# Side-chain swaps in an antibody Fv designed against gamma-glutamylcyclotransferase

The target is gamma-glutamylcyclotransferase from *Persicirhabdus sediminis*.

Target sequence: MLMVFVYGSLKRGFENHLPYCRYLQSVSEAAVIGKLYGLSAGYPGLLVPGGFERGVGTADALADVALQQRASAAWLDSDICQGESRGMWNAAFDCGWGEVYGELMAFSNVQESLAGLDDLEAYSVGGPCLYRRVLVPVRVADRYQLAWVYVMDEDTVASFAGEYIESGMWRKTTC

Starting Fv, with each chain numbered sequentially: VH: EVKLQESGPSLVKPSQTLSLTCSVTGDSVRKHAWSWIRQFPGNRLEYMGFVTAAGITYYNPSLKSRISITRDTSKNQYYLDLNSVTTEDTAVYYCANFTFDYWGQGTTVTVSS VL: DIELTQSPATLSVTPGNSVSISCRASQSLTKYRDEQALFWYQQKSHESPRLLIKYASTLVSGIPSRFSGSGSGTDFTLSINSVETEDLAVYFCQQVKKFPYTFGGGTKLEIK

Modelled complex:
């Protein structure tokens, strides 16, 4: 199963959920450590601390999913990794980071699903990209696992006039 | 094989809107991000902006609020509108995919009275 | 915006000899894991740009191996080993680190 944390237009009830989540098998409310921004074009950008990135997306979707499956299973089954994650959360709060709220999604048909998500987020390996795909710890209730997330860098947020969202929660644009 | 083809008027008068179409075959406009680039006399290239698979647009600040990029996914096309043109907008206009692997052949647009 | 300065503006070469084209960026193009966000293009007369090299040094599939790229940070080089007559073109660099994705001013390669 491809595991992806979503915090924007892919969330349930948002405009990209149905078109891009065809192979969705499960959804859980979740959080990551980061900083959430609203960009001038009306969509969100996410920064994560560099120490939270446990992997970087590649052009090989099957290899990426295999890495995520092994790493996430080992992370969930390790009391040491669970304790490490709680420590990482606490240290991040002390450094001015916070939680960003969203949904952890599990997909089947991993090559088609990941290719669609990479295209939606305008991700390309080592080239022009709107978002980067990185592997990070994701909190679901009181447990931590690893999942893919689409993040920006500070230069991209600045280029698109990002405004910080203190709540850590992306909301639909009203009226 | 992905192919892109620009079309539209070759002559536009100052103060009018330049409107171009990019027709895409071999792939879906809805599924990817797509760019507009222009090349001025003297070879200088300028990246104008792009539209994402979600329909979200990003524009070069140098074009201020004059630029609009739109799509019609049912026709497998995306479009460039450039408002209030001057002679400085005379260029060859290219469509390309976001990763720059595929370019159209370009269309020359002259802005002149 | 990140500015790219190419040199020389024009280069004249006899077939079989080698040339180098320089691209200098106003800021570092290094991204995560030392990836260099620089592309190189060839543009022949009356044609659209053709992508030659991605990420400063990765040759695009189908491009002859006489083309190569090198450099990091702010200084990049496109090299053409044993120039052929079909290499008559203008060559551009492009940065892909920060939107808007700017281009160099071009280098015209002339064949003697």
């Amino acid at each position: 199963m491809l595991m992806v944390f979503v915090y924007g237009s892919l969330k349930r009830g948002f405009e990209n959920h149905l078109p891009y989540c065809r192979y969705l098998q499960s959804v859980s409310e979740a959080a990551v450590i980061g900083k959430l921004y609203g960009l001038s074009a009306g969509y969100p950008g996410l920064l994560v601390p560099g120490g939270f990135e446990r992997g970087v997306g590649t052009a090989d979707a099957l290899a990426d999913v295999a890495l995520q499956q092994r790493a996430s299973a080992a992370w969930l089954d390790s009391d040491i990794c669970q304790g490490e994650s709680r420590g990482m959360w606490n240290a991040a709060f002390d450094c001015g980071w916070g939680e960003v709220y969203g949904e952890l999604m599990a997909f089947s048909n991993v090559q088609e699903s990941l290719a669609g998500l990479d295209d939606l987020e305008a991700y390309s390996v080592g080239g022009p990209c709107l978002y980067r795909r990185v592997l990070v710890p994701v909190r679901v209730a009181d447990r931590y696992q690893l999942a893919w997330v689409y993040v920006m860098d500070e230069d991209t947020v600045a280029s698109f006039a990002g405004e910080y969202i203190e709540s850590g929660m992306w909301r639909k644009t009203t009226c | 094989e992905v192919k892109l083809q620009e079309s539209g008027p070759s002559l536009v008068k100052p103060s009018q809107t330049l409107s171009l179409t990019c027709s895409v075959t071999g792939d879906s406009v809805r599924k990817h991000a797509w760019s507009w680039i222009r090349q001025f006399p003297g070879n200088r290239l300028e990246y104008m902006g792009f539209v994402t698979a979600a329909g979200i647009t990003y524009y070069n600040p140098s074009l201020k609020s004059r630029i609009s990029i739109t799509r019609d996914t049912s026709k497998n096309q995306y479009y460039l509108d450039l408002n209030s043109v001057t002679t400085e907008d005379t260029a060859v206009y290219y469509c390309a995919n976001f990763t720059f692997d595929y370019w159209g052949q370009g269309t020359t647009v002259t802005v002149s009275s | 915006d990140i500015e790219l300065t190419q040199s020389p503006a024009t280069l004249s070469v006899t077939p079989g000899n080698s040339v180098s084209i320089s691209c200098r960026a106003s800021q570092s193009l290094t991204k995560y894991r030392d990836e260099q966000a620089l592309f190189w293009y060839q543009q022949k007369s009356h044609e659209s740009p053709r992508l030659l090299i991605k990420y400063a040094s990765t040759l695009v599939s189908g491009i002859p191996s006489r083309f190569s790229g090198s450099g990091s940070g702010t200084d990049f080089t496109l090299s053409i080993n044993s120039v052929e007559t079909e290499d008559l073109a203008v060559y551009f660099c492009q940065q892909v680190k920060k939107f808007p994705y700017t281009f160099g001013g071009g280098t015209k390669l002339e064949i003697k």

All structures and outcomes described here come from computation, and none has been measured experimentally.

## 1. Heavy-chain Phe100 and light-chain Arg33

According to the structural model, swapping heavy-chain phenylalanine 100 to isoleucine and light-chain arginine 33 to serine decreases binding to the target. Neither this mutant nor the starting design can be placed reliably on the target, so contacts cannot explain the difference. The starting design remains the current lead.

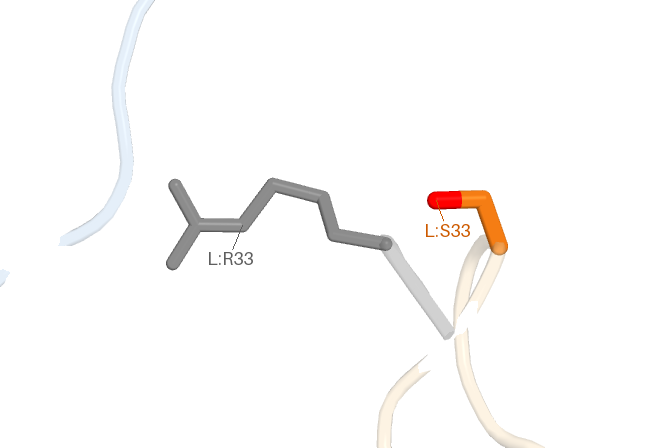
Light-chain arginine 33 to serine, with the old binder overlaid on the new pose, the old side chain gray, the new one orange, and no target residue (blue elsewhere) near enough to draw. Throughout, dashed lines are the polar contacts of just the one model drawn; the text counts only contacts that most of the models share.

## 2. Light-chain Tyr32 and Phe99

Consider light-chain tyrosine 32 to histidine with light-chain phenylalanine 99 to tyrosine, a pair predicted to improve binding greatly. A defined pose emerges, in which light-chain His32 rests against target Arg132 and light-chain Tyr99 hydrogen-bonds to the backbone of target Cys129. The added hydroxyl may help orient the loop, although neither swap is tested alone. This mutant becomes the current lead.

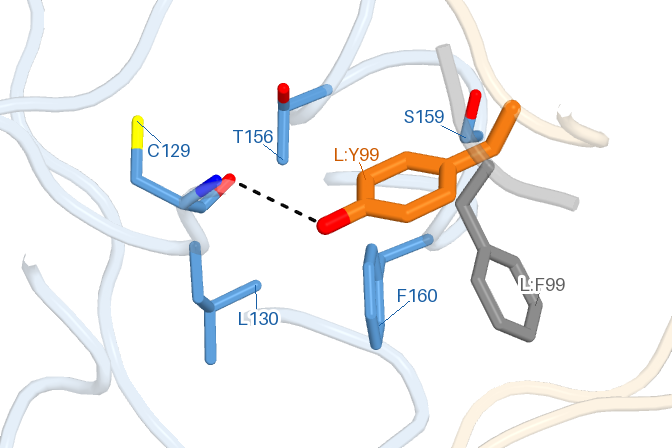
Light-chain phenylalanine 99 to tyrosine, with target Cys129, Leu130, Thr156, Ser159 and Phe160.

## 3. Heavy-chain Ala54 and Thr99

In the prediction, changing heavy-chain alanine 54 to threonine and threonine 99 to serine makes the binder worse at holding the target. Heavy-chain Thr54 keeps alanine's contact with target Leu120 and adds Tyr43, while position 99 stays marginal. Elsewhere, the binder loses its packing against target Ala122, its salt bridge to Asp155 and its hydrogen bond to Cys129, suggesting an unfavorable shift in pose.

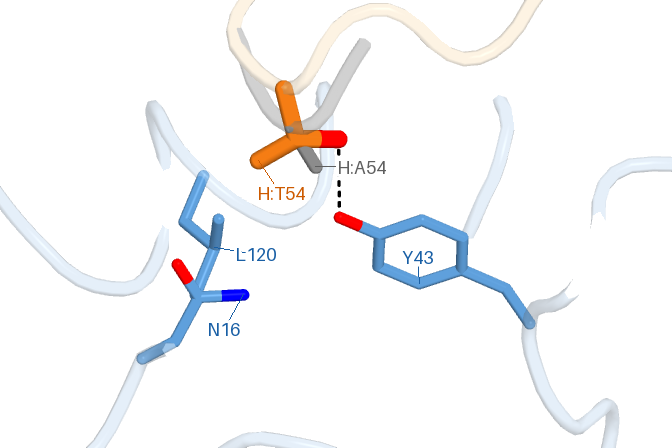
Heavy-chain alanine 54 to threonine, with target Asn16, Tyr43 and Leu120.

## 4. Light-chain Phe39 and Val96

The mutant with light-chain phenylalanine 39 to methionine and valine 96 to aspartate is computed to be a worse binder than the current lead. Both original residues lie against target Pro128. Methionine loses that contact, while aspartate keeps it but puts a charge beside a nonpolar ring. These costs probably outweigh a new hydrogen bond from light-chain His32 to target Asp153.

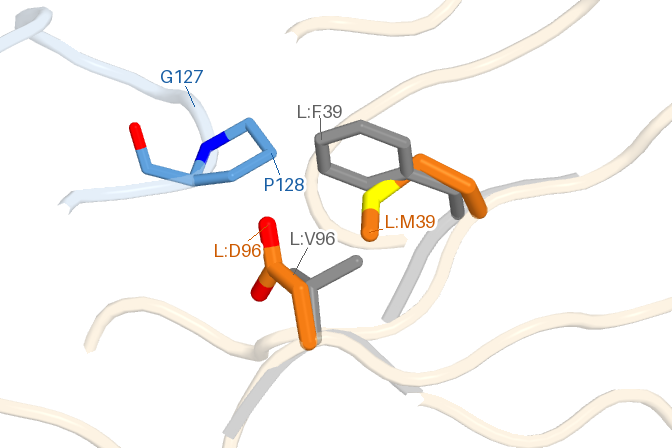
Light-chain valine 96 to aspartate and phenylalanine 39 to methionine, with target Gly127 and Pro128.

## 5. Heavy-chain Ala53 and light-chain Lys98

With heavy-chain alanine 53 to leucine and light-chain lysine 98 to tyrosine in place, the design is expected to bind less well. Leucine settles against target Tyr20, which alanine only grazes. Tyrosine still touches target Asp155 but, being neutral, cannot keep lysine's salt bridge. Light-chain contacts with target Arg132 and Val56 also disappear, as does the Cys129 hydrogen bond, so the added packing seems insufficient compensation.

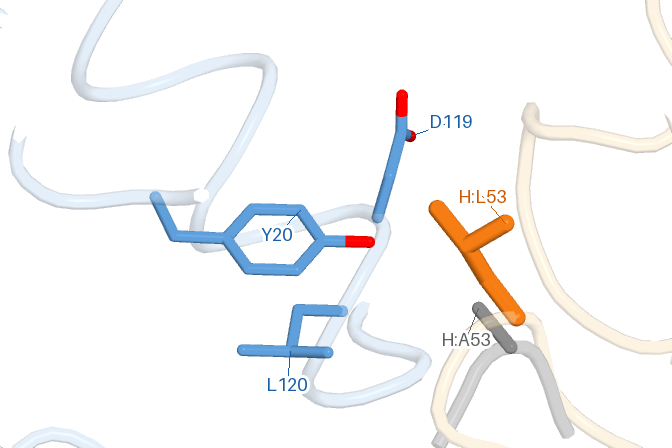
Heavy-chain alanine 53 to leucine, with target Tyr20, Asp119 and Leu120.

## 6. Heavy-chain Phe98 and light-chain Tyr55

According to the model, swapping heavy-chain phenylalanine 98 to aspartate and light-chain tyrosine 55 to arginine sharply decreases binding. Aspartate trades phenylalanine's packing against target Ala122, Pro128 and Cys129 for a hydrogen bond to Ser124. Tyrosine covers target Gly126 and Gly127 and bonds to the latter's backbone, whereas arginine engages only Gly126. The links to target Asp155 and Cys129 also lose their salt bridge and hydrogen bond, respectively. Flat rings may suit this glycine- and proline-containing loop better than charged groups do.

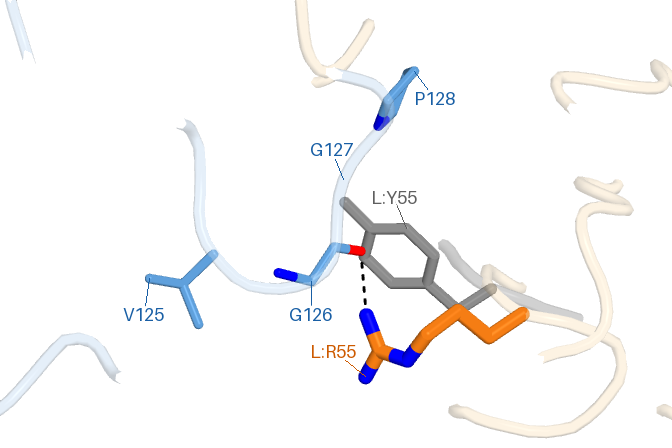
Light-chain tyrosine 55 to arginine, with target Val125, Gly126, Gly127 and Pro128.

## 7. Heavy-chain Phe50 and Ile56

Consider heavy-chain phenylalanine 50 to tyrosine and isoleucine 56 to leucine, which together greatly worsen predicted binding. In the current lead, the phenylalanine meets target Phe160, and the isoleucine meets target Tyr43 and Leu130. The mutant has no reliable pose, so the cause is uncertain, but this hydrophobic patch may be sensitive even to an added hydroxyl or a relocated branch.

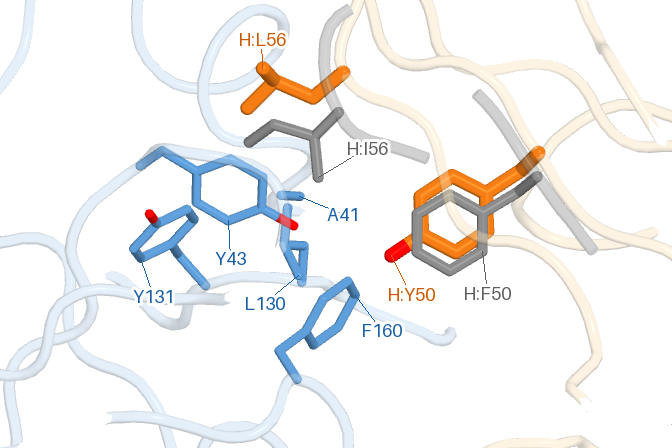
Heavy-chain isoleucine 56 to leucine and phenylalanine 50 to tyrosine, with target Tyr43, Leu130 and Phe160.

## 8. Heavy-chain Phe50 and Phe98

By the prediction, changing heavy-chain phenylalanine 50 to tryptophan and phenylalanine 98 to leucine makes the binder much worse at holding the target. Tryptophan keeps target Phe160 and reaches Leu130. Leucine, however, loses target Ala122 and only brushes Pro128 and Cys129, and light-chain Tyr99 loses its hydrogen bond. Hydrophobicity without the right shape is apparently not enough.

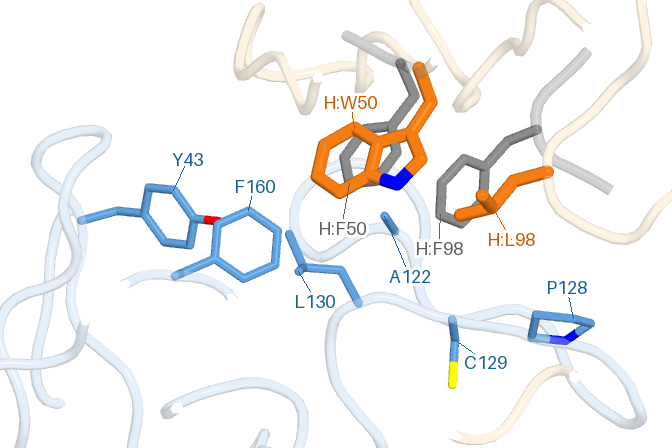
Heavy-chain phenylalanine 98 to leucine and phenylalanine 50 to tryptophan, with target Ala122, Pro128, Cys129, Leu130 and Phe160.

## 9. A different pairing at heavy-chain Phe50 and Phe98

The mutant with heavy-chain phenylalanine 50 to isoleucine and phenylalanine 98 to tyrosine is modelled as a far worse binder than the current lead. The swaps remove the ring facing target Phe160 and add a hydroxyl to the ring facing target Pro128. No dependable pose results, leaving no new contacts to interpret.

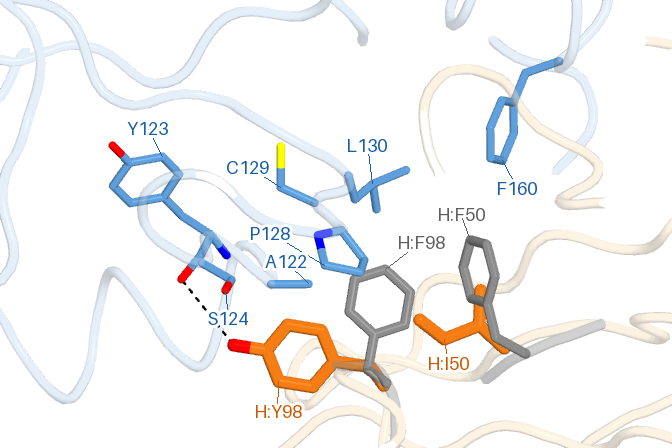
Heavy-chain phenylalanine 98 to tyrosine and phenylalanine 50 to isoleucine, with target Ala122, Pro128, Cys129 and Phe160.

## 10. Light-chain Arg33 and Glu35

With light-chain arginine 33 to tyrosine and glutamate 35 to glutamine in place, the design is expected to bind better. Tyrosine preserves arginine's packing against target Val56 and adds a hydrogen bond to Glu53, a plausible source of the gain. Glutamate only skims target Gly126, and glutamine makes no lasting contact. The interactions lost in mutant 3 are lost here too, so they are evidently not indispensable. Both swaps are carried forward in the current lead.

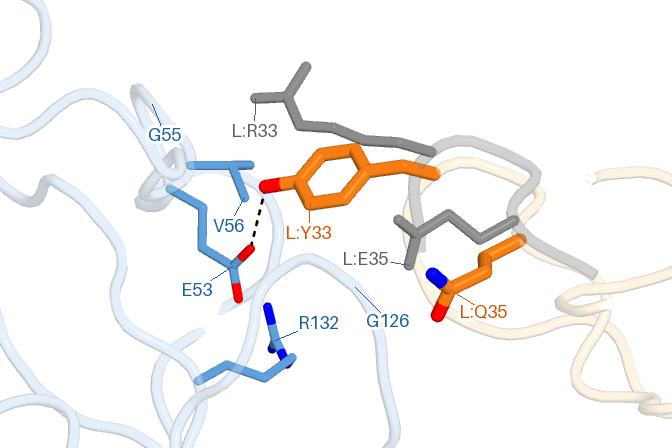
Light-chain arginine 33 to tyrosine and glutamate 35 to glutamine, with target Glu53, Val56, Gly126 and Arg132.

## 11. Heavy-chain His32 and light-chain Lys31

According to the structural model, swapping heavy-chain histidine 32 to lysine and light-chain lysine 31 to serine increases binding. Histidine hardly reaches target Asp119, whereas the longer, positively charged lysine forms a salt bridge with it. Serine gives up a salt bridge to target Asp153. Meanwhile, heavy-chain Phe50 and light-chain Tyr99 gain contact with target Leu130, and heavy-chain Phe98 regains target Ala122, suggesting a closer fit. This mutant becomes the current lead.

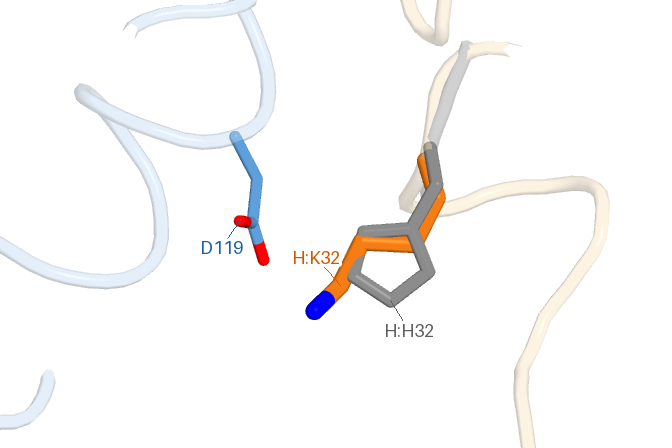
Heavy-chain histidine 32 to lysine, with target Asp119.

## 12. Heavy-chain Ile56 and Thr57

Consider heavy-chain isoleucine 56 to valine and threonine 57 to isoleucine, which leave predicted binding about the same. Valine retains the contacts with target Tyr43, Leu130 and Phe160, perhaps because it shares isoleucine's beta branch. Either residue at heavy-chain position 57 merely grazes target Ala41 and Phe160. The current lead is unchanged.

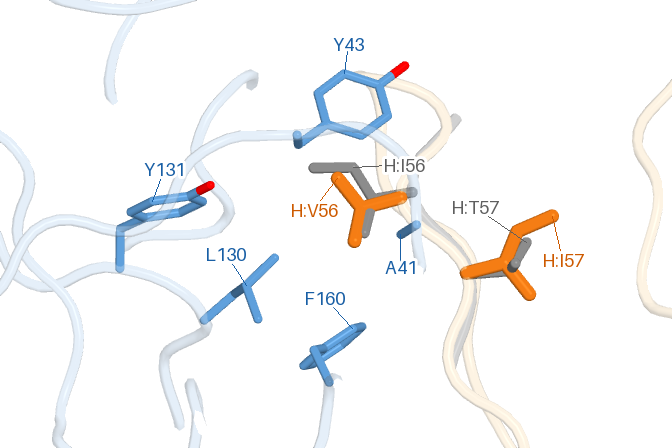
Heavy-chain isoleucine 56 to valine and threonine 57 to isoleucine, with target Ala41, Tyr43, Leu130 and Phe160.

## 13. Heavy-chain Phe98 and light-chain Tyr55 revisited

In the prediction, changing heavy-chain phenylalanine 98 to arginine and light-chain tyrosine 55 to serine makes the binder worse at holding the target. Arginine hydrogen-bonds to target Ser124 and the backbones of Ala122 and Pro128, but gives up packing against Pro128, Cys129 and Leu130. Serine bonds to the target Gly126 backbone without covering the glycines as tyrosine does, and light-chain Lys54 loses its own bond there. New hydrogen bonds seem a poor exchange for the aromatic packing.

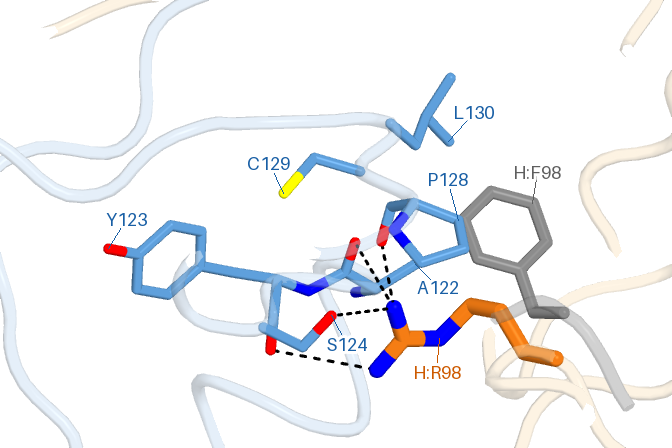
Heavy-chain phenylalanine 98 to arginine, with target Ala122, Ser124, Pro128, Cys129 and Leu130.

## 14. Heavy-chain Phe50 and Phe98 revisited

The mutant with heavy-chain phenylalanine 50 to leucine and phenylalanine 98 to serine is computed to be a far worse binder than the current lead. Leucine loses hold of target Leu130, and serine replaces broad packing with glancing contact at target Ser124 and Pro128. Although heavy-chain Thr52 now meets target Ala122, the smaller side chains probably leave the interface underfilled.

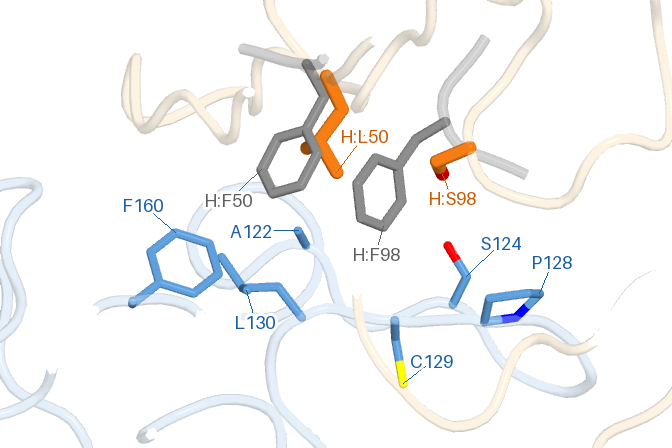
Heavy-chain phenylalanine 98 to serine and phenylalanine 50 to leucine, with target Ala122, Ser124, Pro128 and Leu130.

## 15. Heavy-chain Ile56 and Thr99

With heavy-chain isoleucine 56 to valine and threonine 99 to tryptophan in place, the design is expected to bind far less well. Valine keeps its contacts and is tolerated in mutant 12, making tryptophan the likelier cause. Where threonine lies against target Gly127 and Pro128, tryptophan spreads over Ala122, Ser124 and Pro128 and bonds to the proline's backbone. Its bulk may displace other residues, since heavy-chain Phe98 and light-chain Tyr99 lose target Leu130, and light-chain Lys54 loses its hydrogen bond.

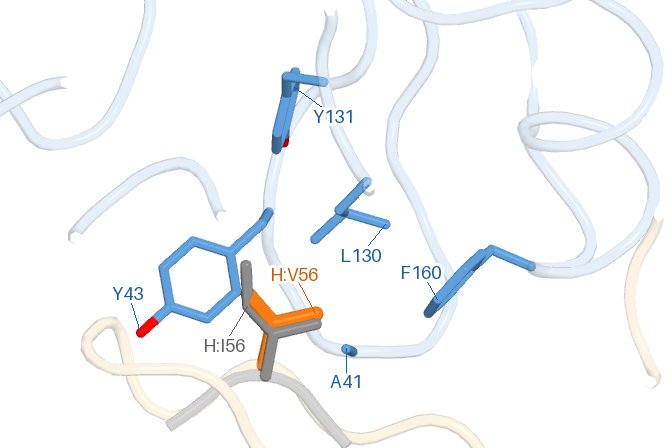
Heavy-chain isoleucine 56 to valine, with target Tyr43, Leu130 and Phe160.

## 16. Heavy-chain Thr52 and light-chain Lys97

According to the model, swapping heavy-chain threonine 52 to isoleucine and light-chain lysine 97 to asparagine greatly decreases binding. Isoleucine presses against target Ala122 and Leu130, which threonine scarcely reaches, while light-chain position 97 has no stable contact in either form. The salt bridge to target Asp155 returns, but heavy-chain Phe98 and Thr99 lose target Leu130 and Gly127, respectively, and the light-chain Lys54 bond breaks. Crowding is one possible explanation, and the current lead stands.

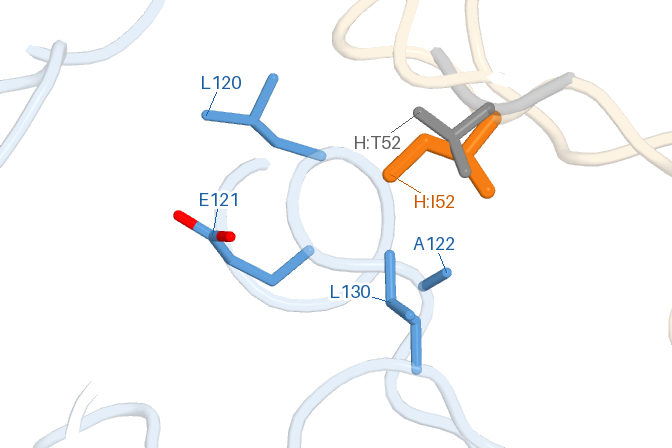
Heavy-chain threonine 52 to isoleucine, with target Leu120, Glu121, Ala122 and Leu130.

## The resulting design and the target's preferences

Mutant 11 is the best design overall, with a confidently modelled interface and far better predicted binding than the start. It combines the swaps of mutants 2, 10 and 11, giving heavy-chain Lys32 and light-chain Ser31, His32, Tyr33, Gln35 and Tyr99.

Final Fv: VH: EVKLQESGPSLVKPSQTLSLTCSVTGDSVRKKAWSWIRQFPGNRLEYMGFVTAAGITYYNPSLKSRISITRDTSKNQYYLDLNSVTTEDTAVYYCANFTFDYWGQGTTVTVSS VL: DIELTQSPATLSVTPGNSVSISCRASQSLTSHYDQQALFWYQQKSHESPRLLIKYASTLVSGIPSRFSGSGSGTDFTLSINSVETEDLAVYFCQQVKKYPYTFGGGTKLEIK

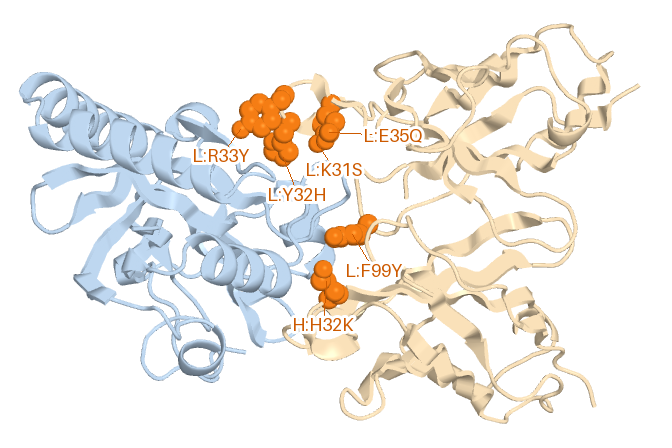
The final complex, with the target pale blue, the binder pale orange and side chains that differ from the start as orange spheres.

The predictions favor a largely aromatic surface around the target loop from Gly126 to Leu130. Heavy-chain Phe98, Thr99 and Phe100 join light-chain Phe39, Val96 and Tyr101 around target Pro128, while light-chain Lys54 and Tyr55 hydrogen-bond to the loop's glycine backbone. The adjoining patch of target Tyr43, Leu130 and Phe160 appears to suit phenylalanine at heavy-chain position 50, a beta-branched isoleucine or valine at heavy-chain 56, and tyrosines at heavy-chain 58 and light-chain 99.

Around this core, the models favor matched polar partners: heavy-chain Lys32 for target Asp119, light-chain His32 for target Arg132 and Asp153, and light-chain Tyr33 for target Glu53. Because every swap is tested in a pair, these individual preferences remain inferences. With that caveat, the predictions argue against replacing heavy-chain Phe50, heavy-chain Phe98 or light-chain Tyr55, placing charge against target Pro128, or enlarging heavy-chain positions 52, 53, 54 and 99, where added local contact comes with losses elsewhere.